Biochemist: The target is a bacterial VRR-NUC domain-containing protein, with this sequence: MSNGVVEGFNPAKKPKKREFKIEDYLKEQVEKIGGKCYKFVSPGYDGMPDRIVVFSGCVIFVETKRPGKKPRALQKIRLEELQMQGVITAVVSTKKEADFIVDFLSTRYWRT

The starting nanobody, numbered sequentially along its chain, is: EVQLVESGGGLVQAGGSLRLSCVASGIILRYHVIAWYRQPPGNERDWVATIKGDRTDYADSVKGRFTVSRDNAKNTLYLQMNSLEPEDTATYYCWDLNYNIWGQGTLVTVSS

Structure prediction before any mutation:
């Protein structure tokens, strides 16, 4: 018997099948390298990025989107405003995109 | 529309030099984290160098031989590659961390 499907399954203990959410994936991968991924809320300003990633002195504001989706116009304006102040931003919509960002952080490609 | 276009690849003899360009549109390069990656034939993409503002960082394998620079007026990133070795043979890509956008790549072949 294969070990994946027919192992001692108890339906009452089966984890709920979770919808894939890129923000959860990003958080998990950031935490694996010792970083933090916080929800960011800005009550005074609409369209701000929805996550802050922090690792080893680096702060990245991250806008997460479903695959194939791009930031709305206001979100793009906010990203550009942050960029012009020297703040690192990222737009992440796929696991591959999250993996590249996390790998970049973990290998210290941009630290002083 | 954000776009990165690499150019300047070609065939060069070992010990030679080559300068790659990455022309950006839809972003202002000096506000972004931009990196050079390379993909040797049959291998995965490897990090080469990163620039943010005036800070640069390099992979150990290219330190002292490769230099990243930026021309803000042309919104263009350069990779000056000196003392080229056959192991530098790869397709070279520029990558924008902020929007997670890759160029199409430019092939560098270093013959012995």
């Amino acid at each position: 018997m294969s070990n994946g499907v027919v192992e001692g399954f108890n339906p009452a203990k089966k984890p709920k099948k979770r919808e894939f959410k890129i923000e959860d994936y990003l958080k998990e991968q950031v935490e694996k390298i010792g970083g933090k991924c916080y929800k960011f809320v800005s009550p005074g300003y609409d369209g701000m990025p929805d996550r802050i990633v922090v690792f080893s002195g680096c702060v990245i504001f991250v806008e997460t989107k479903r695959p194939g989706k791009k930031p709305r116009a206001l979100q793009k304006i906010r990203l550009e405003e942050l960029q012009m102040q020297g703040v690192i931003t990222a737009v992440v919509s796929t696991k591959k995109e999250a993996d590249f960002i996390v790998d970049f952080l973990s290998t210290r490609y941009w630290r002083t | 529309e954000v776009q990165l276009v690499e150019s300047g690849g070609g065939l060069v003899q070992a010990g030679g030099s080559l300068r790659l360009s990455c022309v950006a549109s839809g972003i202002i390069l000096r506000y972004h984290v931009i990196a050079w990656y390379r993909q040797p034939p049959g291998n995965e993409r490897d990090w080469v160098a990163t620039i943010k503002g005036d800070r640069t960082d390099y992979a150990d394998s290219v330190k002292g031989r490769f230099t990243v620079s930026r021309d803000n007026a042309k919104n263009t990133l350069y990779l000056q590659m000196n003392s080229l070795e056959p192991e530098d043979t790869a397709t070279y890509y520029c990558w924008d961390l902020n929007y997670n956008i890759w160029g199409q790549g430019t092939l560098v072949t270093v013959s012995s």

Structural biologist: Every structure and outcome here comes from a prediction, and none from a binding measurement.

Biochemist: What does R55F do in the binder's CDR2?

Structural biologist: Predicted binding is about the same. The arginine rests against target T112, while the phenylalanine only grazes target Y109. One peripheral contact seems to replace another, and the starting design remains the parent.

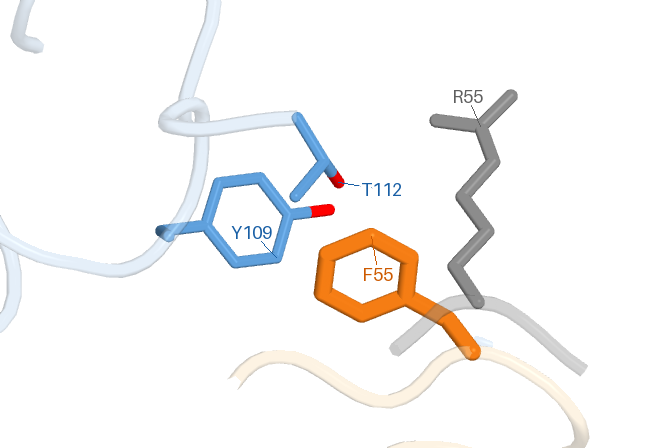
R55F near target Y109 and T112, with the old side chain in gray, the new one in orange and target residues in blue. Here and below, any dashes link polar atoms that lie close in one sampled model; the text counts only contacts that most of the models share.

Biochemist: How about N98F, in CDR3?

Structural biologist: The modelled interaction gets much weaker. N98 packs against target T89 and hydrogen-bonds to it, including to its backbone, while its own backbone pairs with target V91. The variant has no reliable placement, perhaps because a rigid ring fits poorly against that target strand.

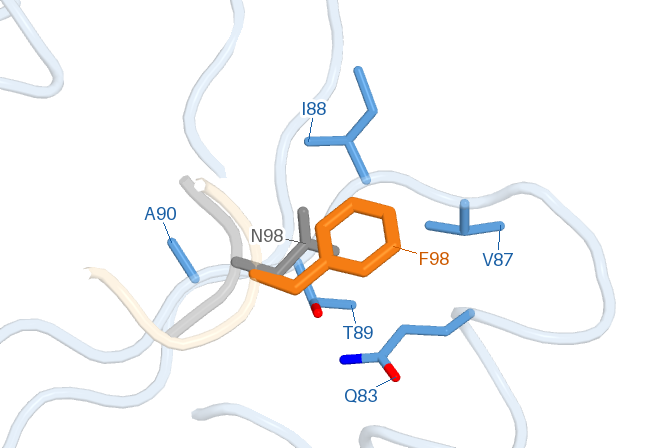
N98F with target Q83, I88, T89 and A90.

Biochemist: And V33I, in CDR1?

Structural biologist: It is a far poorer predicted binder. V33 sits against target I88 and F104, and with isoleucine the complex becomes uncertain. Both side chains are hydrophobic, so I suspect shape: isoleucine adds bulk while staying branched right next to the backbone.

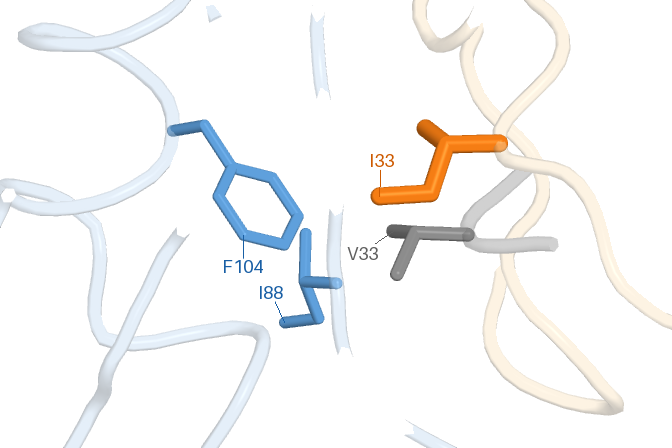
V33I with target I88 and F104.

Biochemist: What happens with Y99E, in CDR3?

Structural biologist: Predicted affinity is higher, and this design becomes the parent. The tyrosine lies against target V91, whereas the glutamate makes no lasting contact with the target. The contacts don't explain the gain.

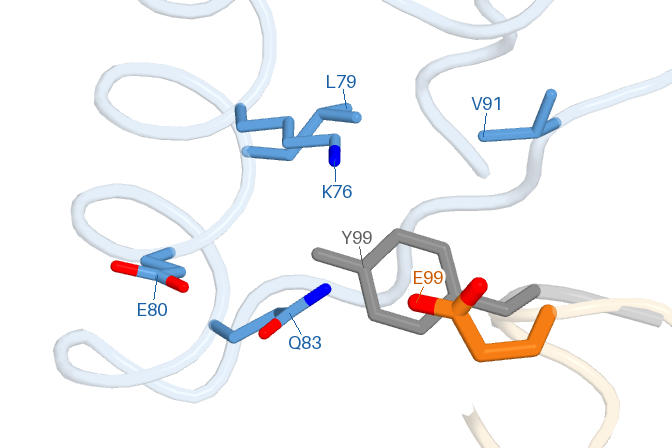
Y99E with target K76, L79, Q83 and V91.

Biochemist: What about K52T, in CDR2?

Structural biologist: Predicted binding is much weaker, with no dependable pose. K52 lays its chain against target I88 and donates a hydrogen bond to the backbone of target G86. Threonine is probably too short to do both jobs.

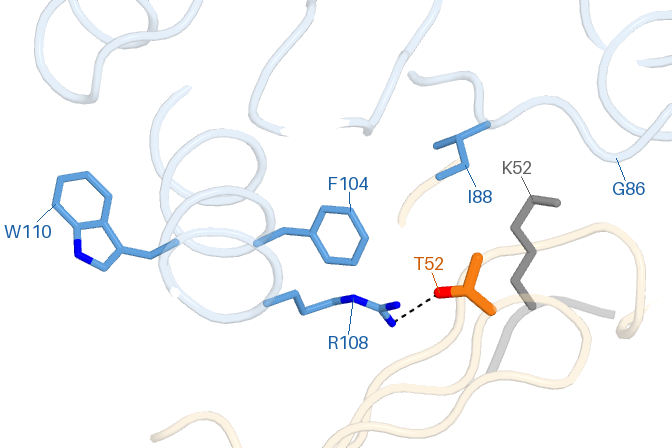
K52T with target G86, I88 and F104.

Biochemist: Suppose V33L, L97F and E99W come together.

Structural biologist: That design is a poorer predicted binder. In the parent, V33 touches target I88 and F104, L97 touches target I101 and F104, and E99 has no steady partner. The variant cannot be placed with confidence, and with three simultaneous substitutions I can't single out a cause.

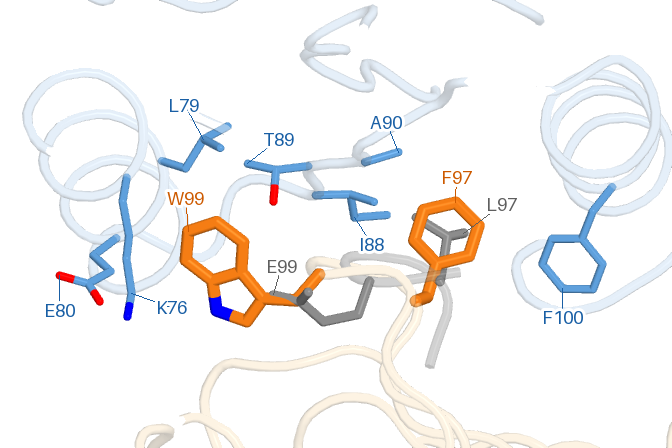
L97F and E99W with target K76, L79, I88, A90 and F100.

Biochemist: And V33L, N98M and E99W?

Structural biologist: The modelled interaction gets stronger, and all three carry forward. L33 keeps target I88 and F104 and also reaches W110. M98 gives up the hydrogen bonds to target T89 but packs against L79, Q83, T89 and A90, retaining the backbone pairing with V91. W99 meets target P71, K76 and V91.

Elsewhere, binder L97 gains target I88 and A90, while binder W95 loses target I101 and binder N100 loses a hydrogen bond to target V91. Broader nonpolar packing plausibly outweighs the losses, though the credit belongs to the set.

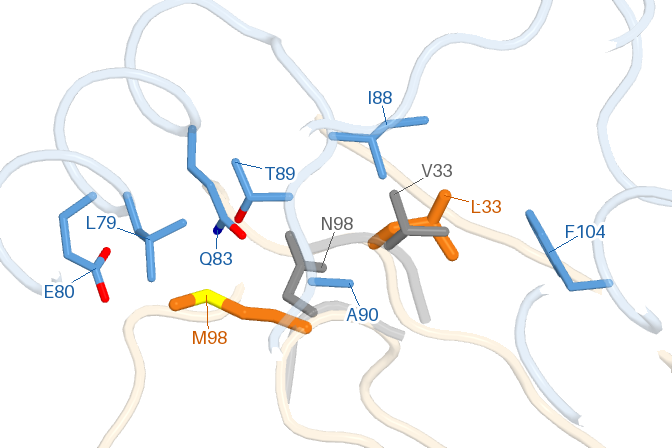
N98M and V33L with target L79, Q83, I88, T89 and F104.

Biochemist: What comes of T50N and D57N in CDR2, with N100L in CDR3?

Structural biologist: Predicted affinity hardly changes, so the parent stays. N50 trades packing on target W110 for a hydrogen bond to the backbone of Y109. D57 only brushes target R108 and Y109, whereas N57 bonds to the backbones of Y109 and R111. L100 keeps target E97 and adds I101, but binder L97 loses target A90. The cost of stripping water from polar groups may offset the new bonds.

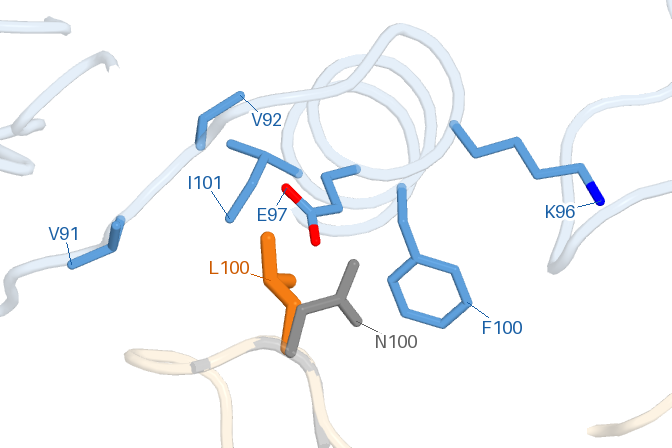
N100L with target E97, F100 and I101.

Biochemist: How does the combination of Y31R, L97S and M98L fare?

Structural biologist: Predicted binding is far weaker, and no trustworthy pose emerges. In the parent, CDR1's Y31 lies on target Q83 and M84, L97 on target I88, A90 and F104, and M98 between the target's helix and strand. A small polar serine would leave a hydrophobic patch uncovered, but any of the three could be responsible.

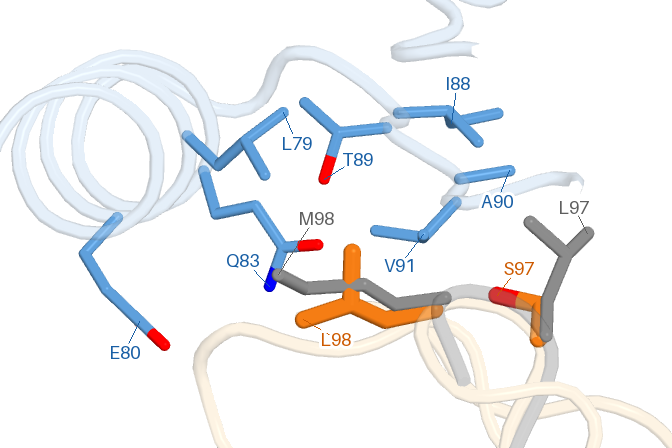
M98L and L97S, with the variant laid onto the parent's pose, near target L79, Q83, I88 and A90.

Biochemist: What about D57Y alone?

Structural biologist: Predicted affinity is much lower. The aspartate just skims target R108 and Y109. The tyrosine packs against target W110, while binder L97 loses target A90. A bulky ring at the edge may disturb the central fit, though these small contact changes hardly explain so large a drop.

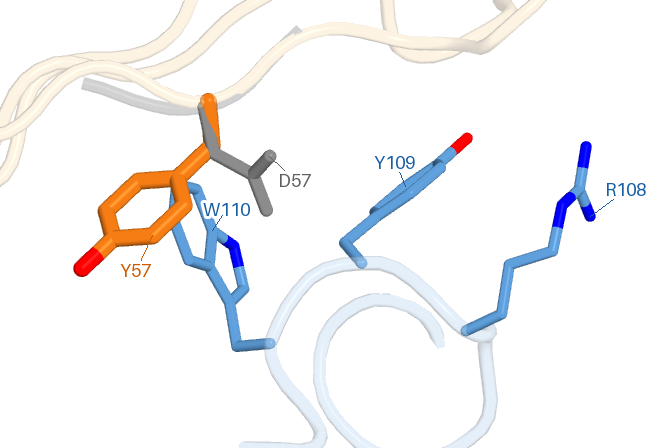
D57Y with target R108, Y109 and W110.

Biochemist: And L97F alone?

Structural biologist: It is a better predicted binder and becomes the parent. The phenylalanine keeps leucine's contacts with target I88, A90 and F104 and adds I101 and L105, apparently filling the hydrophobic space between strand and helix more completely.

The neighbours adjust. Binder I28 gains target M84, W99 gains target L79, and Y31 loses target Q83. M98 gains target I88 but loses L79 and the backbone pairing with V91. This design differs from the poorer V33L, L97F, E99W design only in having methionine at 98 instead of asparagine, so the methionine matters in this setting.

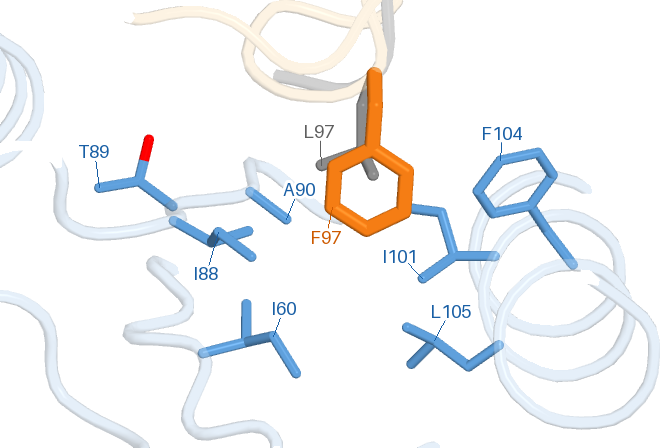
L97F with target I88, A90, I101, F104 and L105.

Biochemist: What does F97H do?

Structural biologist: The modelled interaction gets far weaker, and the binder finds no convincing position. Histidine keeps a ring, but a smaller, polar one. Among target I88, A90, I101, F104 and L105, its nitrogens would probably lack hydrogen-bond partners.

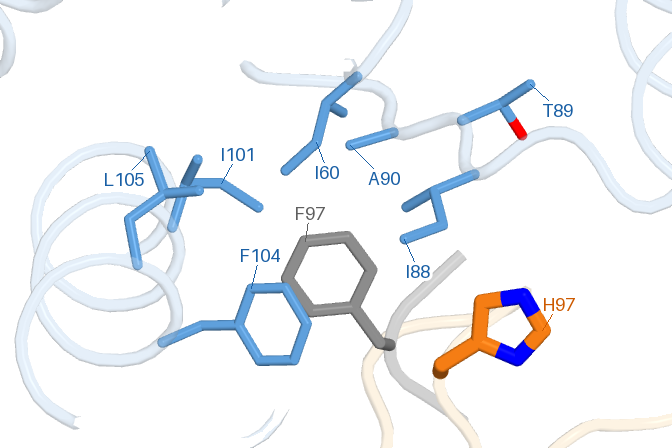
F97H with target I88, A90, I101, F104 and L105.

Biochemist: How does R55F behave in this parent?

Structural biologist: Here predicted binding is much weaker. R55 lies on target Y109, and F55 touches both Y109 and T112, but the binder shifts. Its W95 and F97 lose target F104, and its framework W47 loses target R108. A substitution that is neutral in the starting design now seems to buy an edge contact at the core's expense.

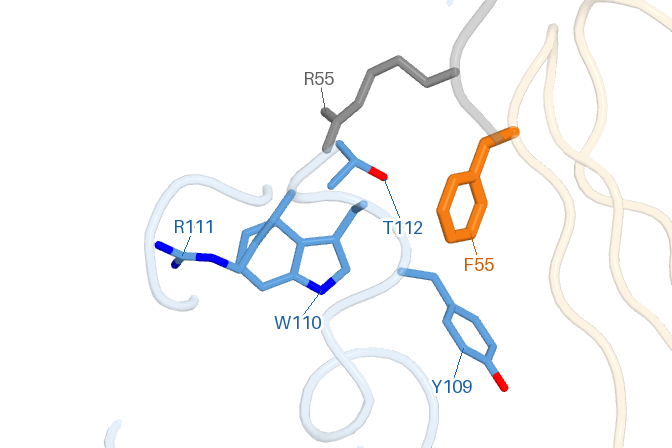
R55F with target Y109, W110 and T112.

Biochemist: And Y31R, K52R and M98L together?

Structural biologist: They give a far poorer predicted binder, with no credible pose. In the parent, Y31 covers target M84, K52 engages target G86 and I88, and M98 touches target Q83, I88 and T89. Arginine keeps lysine's charge but changes its geometry, and leucine has less reach than methionine. Y31R and M98L have now appeared together in two poorer designs, but neither is isolated.

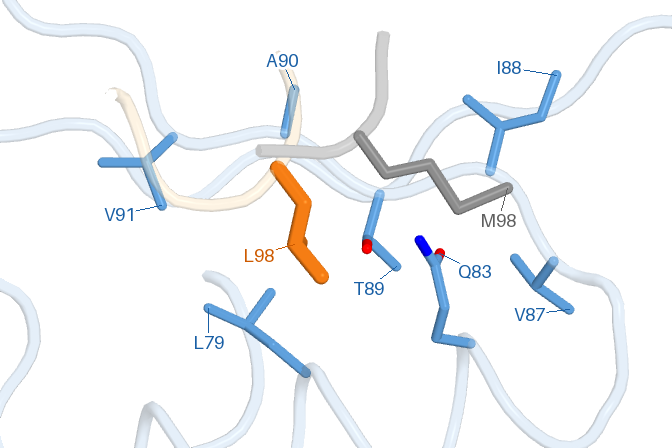
M98L with target Q83, I88 and T89.

Biochemist: What happens with R55L?

Structural biologist: Predicted affinity is far lower. Leucine contacts target W110 in place of Y109, and the pose moves. Binder T50 gains target W110 and F97 gains target F100, but binder Y37, W47 and W95 lose target F100, R108 and F104, respectively. As with phenylalanine in this parent, a hydrophobic residue here may draw the binder out of its seat.

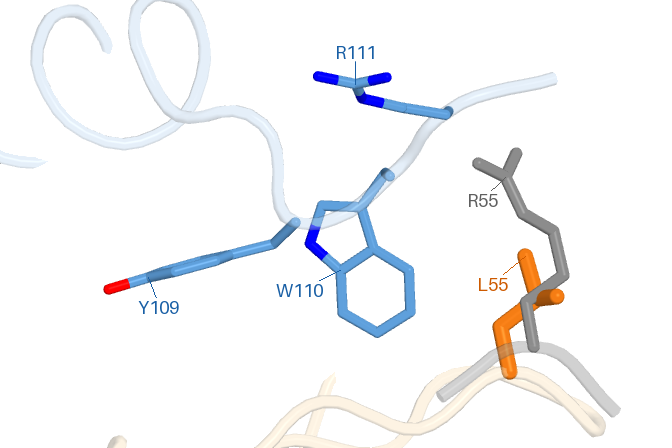
R55L with target Y109, W110 and R111.

Biochemist: What about L33R?

Structural biologist: The modelled interaction gets much weaker, leaving the pose uncertain. L33 nestles against target F104 and W110. Arginine can stack on aromatic rings, but here it would probably bury a charge in too tight a space.

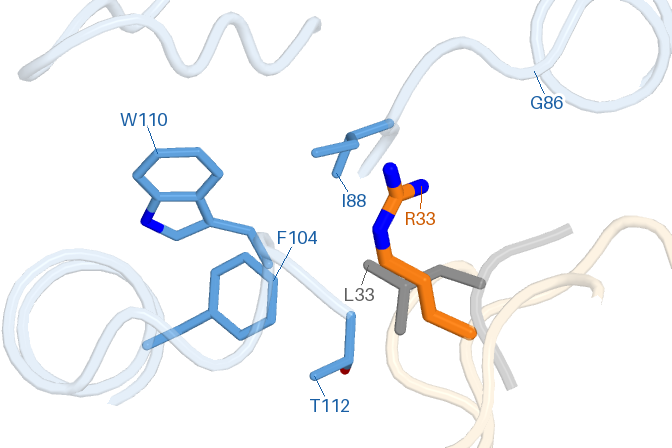
L33R with target I88, F104 and W110.

Biochemist: And F97I?

Structural biologist: Predicted binding is far weaker. Isoleucine keeps target I101 and finds F100, but loses I88, A90, F104 and L105 as the binder shifts. Binder I97 and N100 hydrogen-bond to the backbone of target V91, and binder E44 forms a salt bridge with target K96. Meanwhile, binder Y31, W47 and W95 lose target M84, R108 and F104, respectively. The new polar contacts apparently can't replace the lost packing.

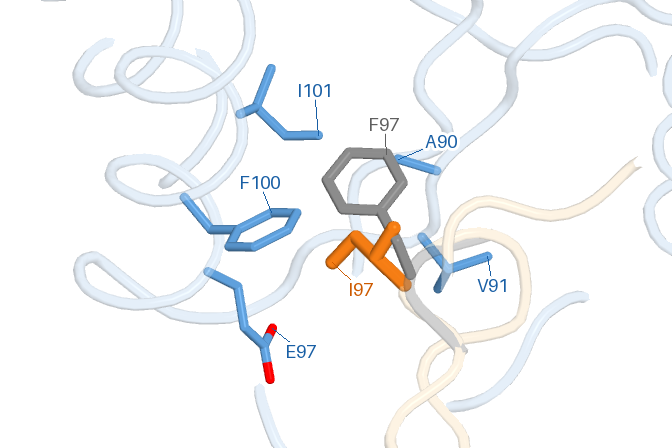
F97I, with the parent laid onto the new pose, near target V91, F100 and I101.

Biochemist: Which design comes out best overall?

Structural biologist: The one carrying V33L, L97F, N98M and Y99W relative to the start. Its predicted binding is far stronger than the starting design's, and its interface is modelled with confidence.

Its sequence is: EVQLVESGGGLVQAGGSLRLSCVASGIILRYHLIAWYRQPPGNERDWVATIKGDRTDYADSVKGRFTVSRDNAKNTLYLQMNSLEPEDTATYYCWDFMWNIWGQGTLVTVSS

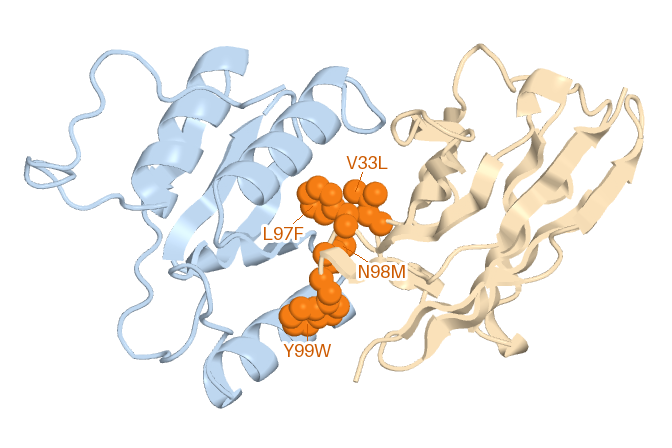
The final complex, with the target in pale blue, the binder in pale orange and side chains that differ from the start as orange spheres.

Biochemist: So what does this target want from a binder?

Structural biologist: The predictions favor close hydrophobic packing on target I88, A90, F100, I101, F104 and L105. Binder position 97 does best with phenylalanine, supported by leucine at 33, with W95, Y37 and W102 covering target F100. Beside that core, they favor a flexible methionine at 98 and, in that company, tryptophan at 99 against the target helix from K76 to Q83. They also favor keeping lysine at 52 to reach the target's G86 backbone, and arginine at 55 against target Y109.

They disfavor histidine or isoleucine at 97, isoleucine or arginine at 33, phenylalanine at 98 and threonine at 52, each in the parent where it appears. At the edge, they disfavor tyrosine at 57 and, once the core is filled, hydrophobic replacements at 55. Extra hydrogen bonds or peripheral contacts bring no predicted benefit when the central packing loosens.